# Substitutions in a minibinder against phosphoribosylaminoimidazole synthetase

The starting design was a helical minibinder of 70 residues, set against a Bacteroidota phosphoribosylaminoimidazole synthetase, or possibly one domain of it.

Target sequence: MKVRCVSNRGMDLRPYEYEQIGEDILGRFGASAYTRYGIEIGREYLVMGIIVYQTYQAYLIDDDGLILSCPCQLFEVLDERLIFNWEFRTIGKDEDIYPFVQAILGYTELCTDKKSYENLIIEKDEYARQIYFKRKIEFENE

Starting design: SDRARELAALKTSIKQGSFPAAFLFMRRAQNGFTPAQRELFKEFIRAKTPAKKVEVGLKLQDKMLTDYLQ

In silico complex, binder last:
Amino acid sequence: MKVRCVSNRGMDLRPYEYEQIGEDILGRFGASAYTRYGIEIGREYLVMGIIVYQTYQAYLIDDDGLILSCPCQLFEVLDERLIFNWEFRTIGKDEDIYPFVQAILGYTELCTDKKSYENLIIEKDEYARQIYFKRKIEFENE
Amino acid sequence: SDRARELAALKTSIKQGSFPAAFLFMRRAQNGFTPAQRELFKEFIRAKTPAKKVEVGLKLQDKMLTDYLQ
């Protein structure tokens, strides 16, 4: 699955709010109008997974070595085909990231390791990062 | 600055007991928290009650602001 960034500002997410909100009010994305996303308009990204948050879905991507989950509304889909067989896992009510993260789709290790989200996004664990980029190279080189 | 405005919006959201603060914290975590900020964020996600999430969320917001101003 490949996407192109078409927006990178919190103000560009305001049309997707459930209702009109003030510029300084955080909405369904946890963003004000002034939020800046570290993605580049016009740049294409390989989608490594989808993080289903409680109030929006995000694409798991990377830019200049930084692994990010960014709201799907910031992108247009160029290719909807899943190059690898993606897996799917729901987040249990006993997990620390519940209810904010509801489900995870993506490469095998992202879904089979219960600590994958915490290690990749929260801890910035180097081993989890190495697995991400190894899978990305495999997807790009097939 | 845009970051200072965002931190002010965050404080308001936390005081109202709003879920949007959690998604801001998760986005900032992927950009990289300091070790102290990361421990507060883990405490925030592990908190069992809304009152505890507000308490820890305000601590984390204050730490983010203090660290930004240095």

Helix 1 lay along target loop residues D24, L26, Y34 and T35. Helix 2 formed the centre of the interface, with its F23 among target F29, Y53, Y56 and F100. Helix 3 covered target I122 and made salt bridges to target D96, E118 and E123, while helix 4 touched target F100.

All structures, and all gains or losses in binding, were computed rather than measured. Each design was compared with the baseline, the best design up to that point.

## Design 1: K15E/L24F

K15 in helix 1 had no lasting target contact, and L24 in helix 2 rested on target L26. The design was a better predicted binder and became the baseline. E15 also lacked a steady partner, F24 stayed on target L26, and binder E6 engaged target T35 more fully. The ring may have suited this loop better than leucine, but neither substitution was tested alone.

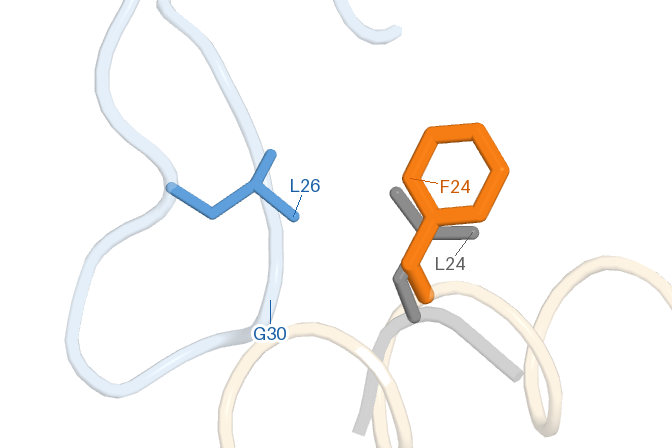
L24F near target L26 and G30, with the old side chain gray, the new one orange and target residues blue. These views use one predicted model apiece and draw its polar contacts as dashes; the text counts only contacts that most of the models share.

## Design 2: A22R/I45Y

A22 in helix 2 lay against target F100, and I45 in helix 3 grazed target D96 and I97. The pair gave a far poorer predicted binder. It could not be placed reliably on the target, perhaps because one or both larger side chains crowded the interface.

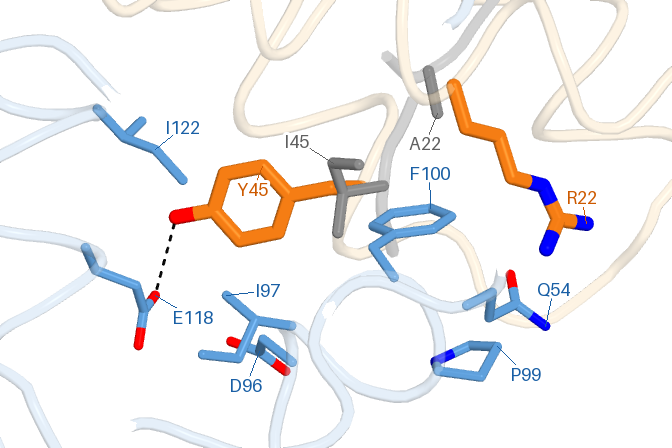
A22R and I45Y with target D96, I97, F100 and I122.

## Design 3: F23V/R27Y

In helix 2, F23 sat in the target's aromatic cluster, while R27 hydrogen-bonded to target T35 and the backbone of target G30. This was a much poorer predicted binder, with no dependable pose. Valine offers less surface and tyrosine lacks arginine's charged group, so either could have contributed.

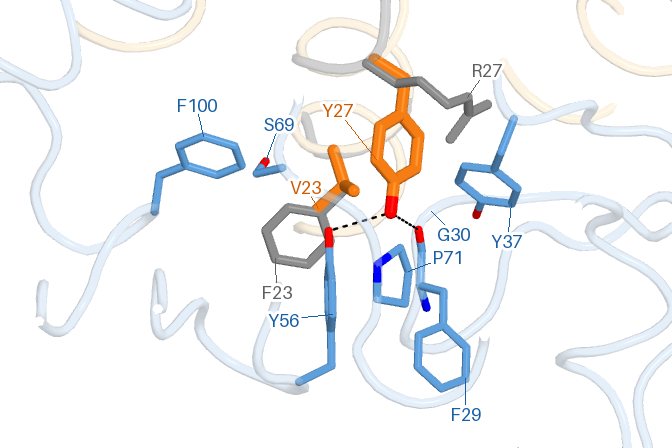
F23V and R27Y among target F29, G30, Y37, Y56 and F100.

## Design 4: R27Y/K42N

R27Y was paired here with a substitution in helix 3, where K42 touched target I122 and formed a salt bridge with target E123. The result was a far poorer predicted binder whose placement was uncertain. Removing positive charges at two separate polar contacts was a plausible cause.

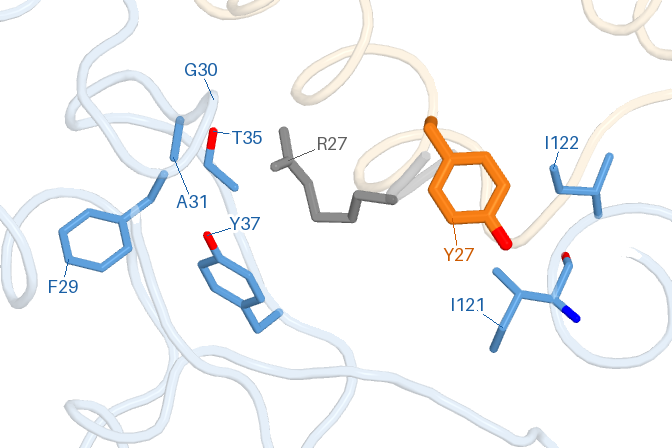
R27Y laid onto the baseline pose, near target G30, T35 and Y37.

## Design 5: R27K/K42E

Lysine replaced the arginine that reached target G30 and T35, and glutamate replaced the lysine paired with target E123. The design was a much poorer predicted binder and had no convincing pose. E42 may have repelled target E123, or K27 may have failed to reproduce arginine's hydrogen bonds.

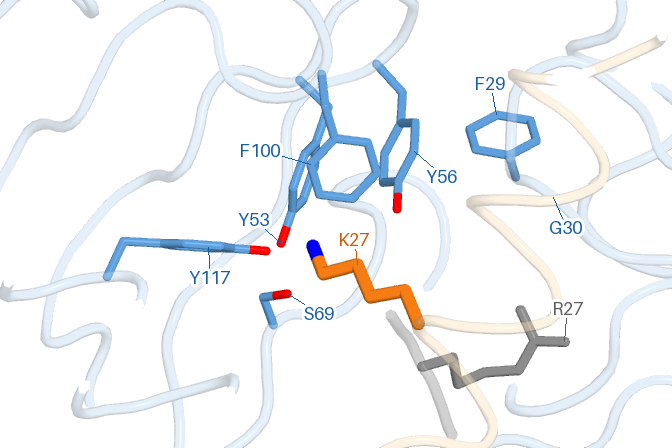
R27K overlaid on the baseline pose, with target F29, G30, Y53 and Y56.

## Design 6: L10R

L10 in helix 1 only brushed target L26. Arginine there made a far poorer predicted binder, without a reliable pose. So light a contact does not readily explain the loss, although leucine may have supported the binder's own packing.

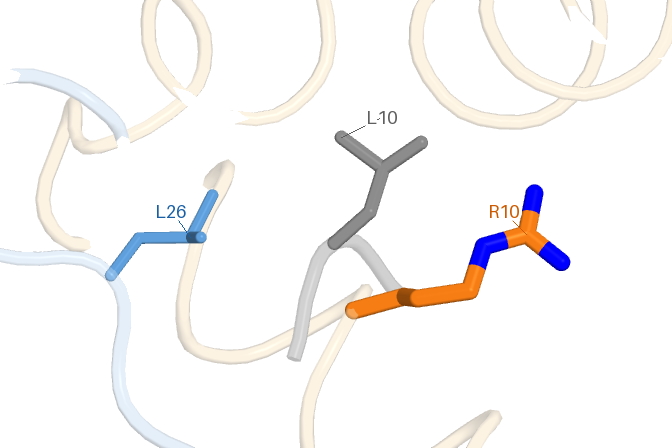
L10R laid onto the baseline pose beside target L26.

## Design 7: A9K/F23V

A9 in helix 1 touched target D24 and L26, and binder F23 touched target F29, Y53, Y56 and F100. Together the substitutions yielded a poorer predicted binder. K9 kept only target D24, while V23 lost target Y53 and gained target G30. Lost packing at either site may have mattered. Since a pose survived with V23, R27Y probably contributed to the larger loss in design 3.

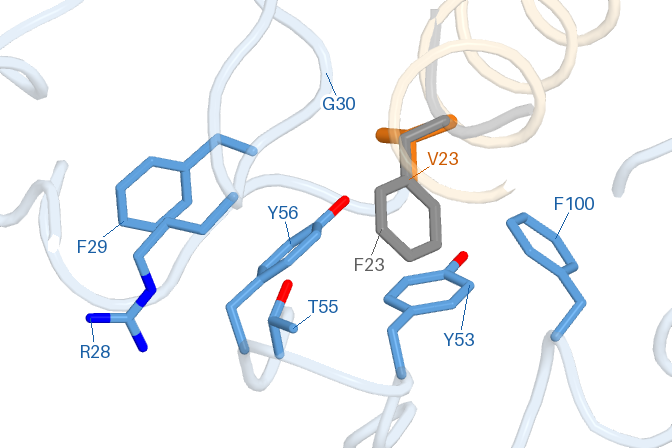
F23V among target F29, G30, Y53, Y56 and F100.

## Design 8: R38E

R38 in helix 3 hydrogen-bonded to the backbone of target I122 and lay against target E123. Reversing its charge produced a far poorer predicted binder that could not be positioned with confidence. Glutamate cannot donate that hydrogen bond, and the neighbouring acid probably repelled it.

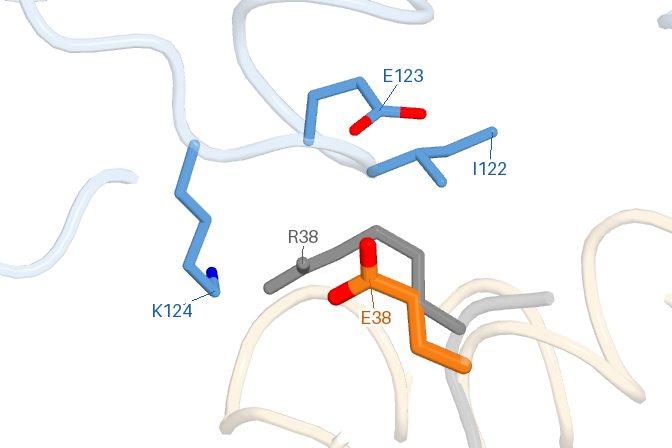
R38E beside target I122, E123 and K124.

## Design 9: E6D/A29L

E6 in helix 1 hydrogen-bonded to the side chain and backbone of target T35, and A29 in helix 2 skimmed target I121 and K124. This design was a much poorer predicted binder, with its pose unresolved. Aspartate may have been too short, or leucine too bulky.

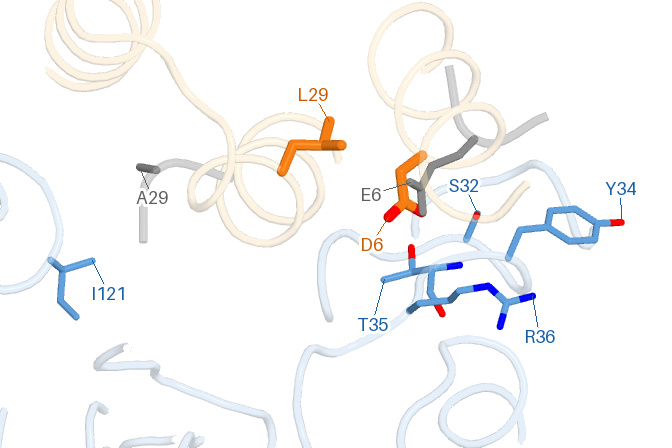
E6D and A29L overlaid on the baseline pose, with target S32, Y34, T35 and I121.

## Design 10: F24G

F24 in helix 2, carried forward from design 1, rested on target L26. Removing its side chain gave a far better predicted binder, which became the baseline.

The binder shifted, leaving G24 in light contact with target F29 and G30. Binder F25 now covered target L26, binder E6 gained a hydrogen bond to target S32, and binder P20 moved from target G27 to Q54. In this pose binder R28 held the target G30 and T35 site, and binder R27 faced target S69. Both leucine and phenylalanine had probably kept the helix from settling this way. A side chain can make a reasonable contact and still obstruct a better arrangement.

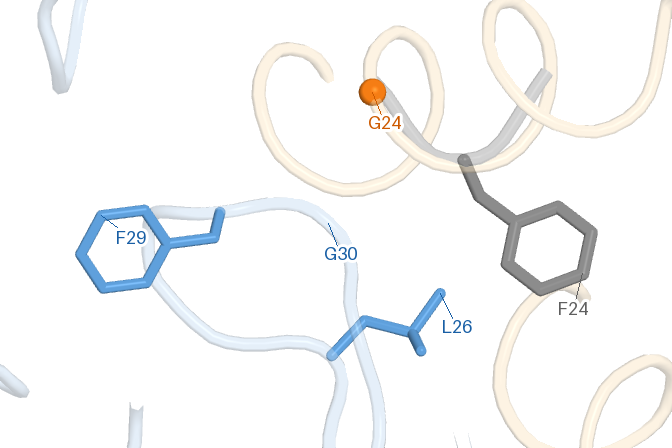
F24G beside target L26, F29 and G30.

## Design 11: R5L/F23Q

R5 in helix 1 made a salt bridge with target D24 and a hydrogen bond to target Y34, while binder F23 lay against target Y53 and F100. Replacing both made a poorer predicted binder. L5 had no lasting contact and Q23 kept only target F100. New hydrogen bonds from binder K48 to the target backbone apparently did not offset the losses.

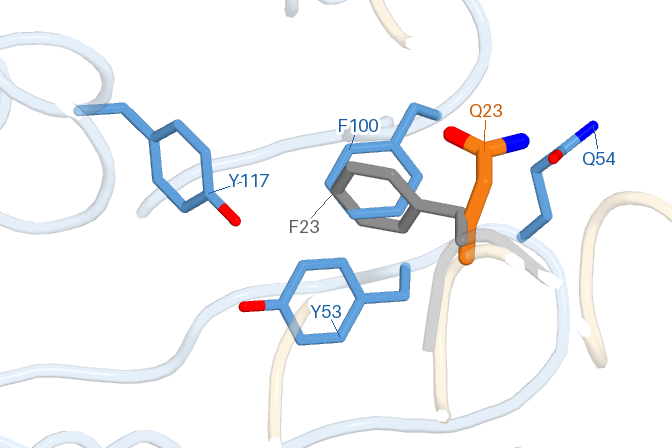
F23Q with target Y53, Q54, F100 and Y117.

## Design 12: F25D

F25 in helix 2 had covered target L26 since the shift. With aspartate there, the design was a far poorer predicted binder and lacked a trustworthy pose. A small charged group was probably ill suited to burial against leucine.

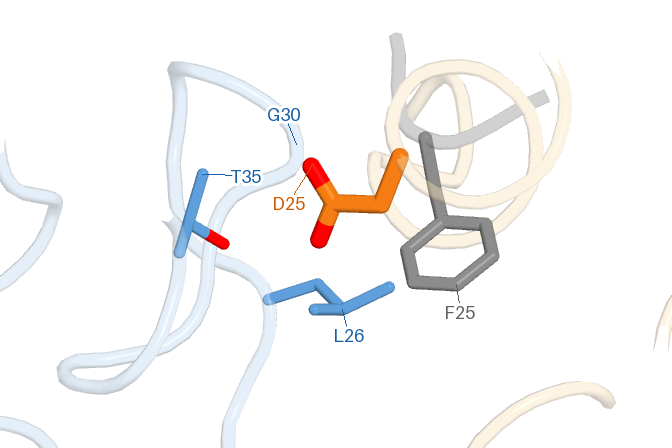
F25D laid onto the baseline pose, near target L26, G30 and T35.

## Design 13: R28S/N31V

In helix 2, R28 hydrogen-bonded to target G30 and T35 and leaned on target Y37. N31, a turn further along, touched target L66 and hydrogen-bonded to target K124. A much poorer predicted binder resulted, with no clear placement. Serine probably lacked the reach, and valine's side chain cannot form hydrogen bonds.

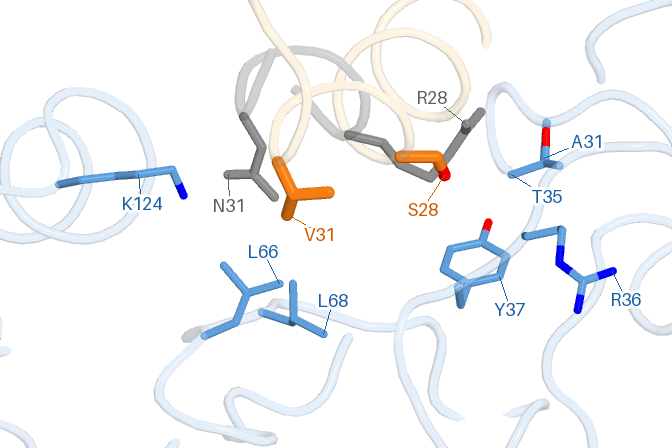
R28S and N31V with target T35, Y37, L66 and K124.

## Design 14: A4V/Q30S

A4 in helix 1 had no steady partner on the target. Q30 in helix 2 hydrogen-bonded to the backbone of target I121 and touched target K124. This was a better predicted binder, and both substitutions passed into the baseline. V4 made no lasting contact, whereas S30 hydrogen-bonded to target K124. That bond may explain the gain, but an indirect effect of V4 could not be excluded.

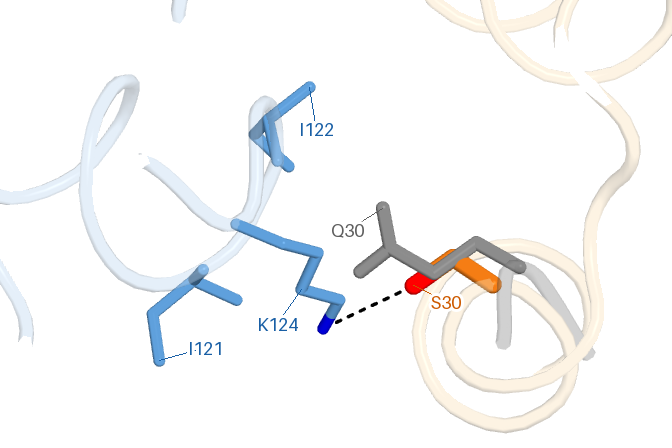
Q30S beside target I121, I122 and K124.

## Design 15: R28L

Binder R28 hydrogen-bonded to the backbone of target G30 and lay along target A31, T35 and Y37. Leucine made the design a far poorer predicted binder. L28 had no steady contact, and the binder shifted, losing the contacts of its A9 with target L26 and its F19 with target F100. Arginine's length and polar tip therefore appeared to anchor the pose, consistent with design 13.

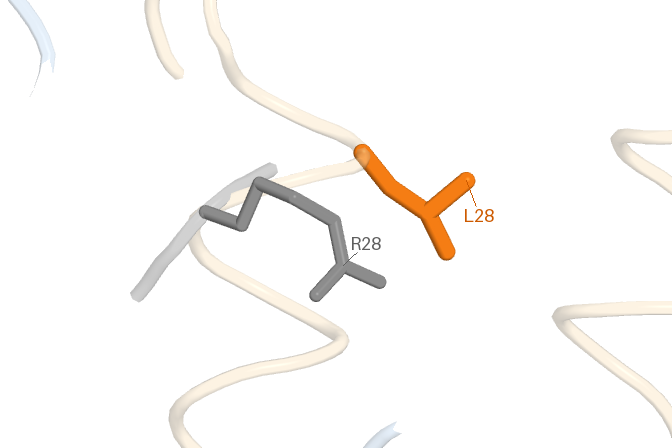
R28L with the old binder laid onto the new pose and no target residue near enough to draw.

## Design 16: R5K/R27I

Binder R5 engaged target D24 and Y34, while binder R27 hydrogen-bonded to target Y53, Y56 and S69 and touched target I121. The design was a comparable predicted binder, and the baseline was kept. K5 merely rested on target Y34, and I27 on target I121. The lost polar bonds may have contributed little overall, or new contacts, such as binder N31 with the backbone of target I67, may have compensated.

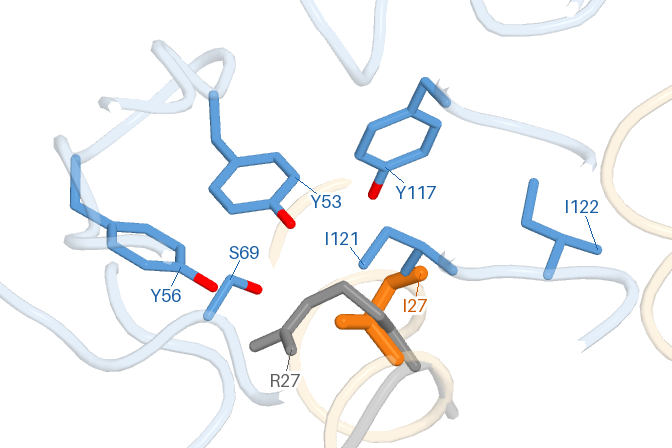
R27I among target Y53, Y56, S69 and I121.

## Design 17: A9N

A9 in helix 1 sat against target L26. With asparagine, the design was about as good a predicted binder as the baseline and was not carried forward. N9 kept that contact and added a hydrogen bond to target D24, which perhaps only replaced bonds to water.

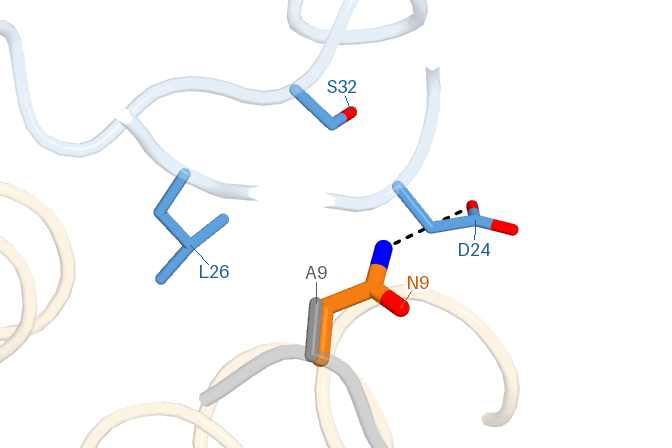
A9N near target D24, L26 and S32.

## The best design

Design 14 was the best overall and a far better predicted binder than the start, from which it differed by A4V/K15E/L24G/Q30S.

Final sequence: SDRVRELAALKTSIEQGSFPAAFGFMRRASNGFTPAQRELFKEFIRAKTPAKKVEVGLKLQDKMLTDYLQ

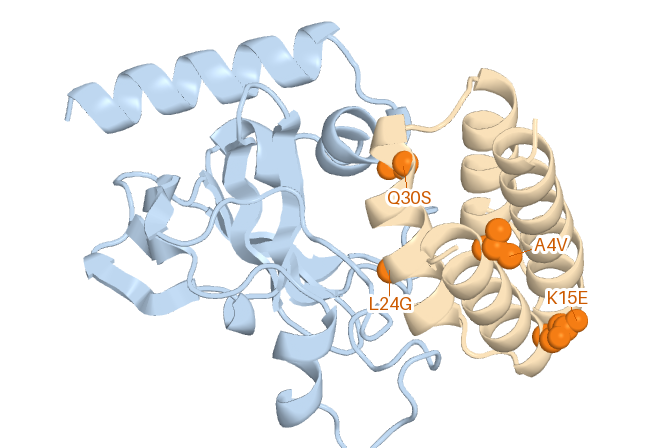
The final complex, with the target pale blue, the binder pale orange and side chains that differ from the start as orange spheres.

## What this target wants from a binder

On helix 2, the predictions favored glycine at position 24 beside target F29 and G30, a hydrophobic ring at 25 over target L26, and arginine at 28 reaching the backbone of target G30. On helix 3, they favored arginine over glutamate at 38, next to target E123, and on helix 1, leucine over arginine at 10. Single substitutions supported each of these.

Paired substitutions gave weaker evidence for binder F23 against target Y53 and F100, binder E6 at target T35, binder S30 and N31 at target K124, and binder K42 at target E123. In the final pose, N9 or the K5/I27 pair left predicted binding about unchanged, so more hydrogen bonds did not always mean a better design.

The predictions argued against bulk at binder position 24, acidic residues facing target L26 or E123, and short or nonpolar replacements for binder R28.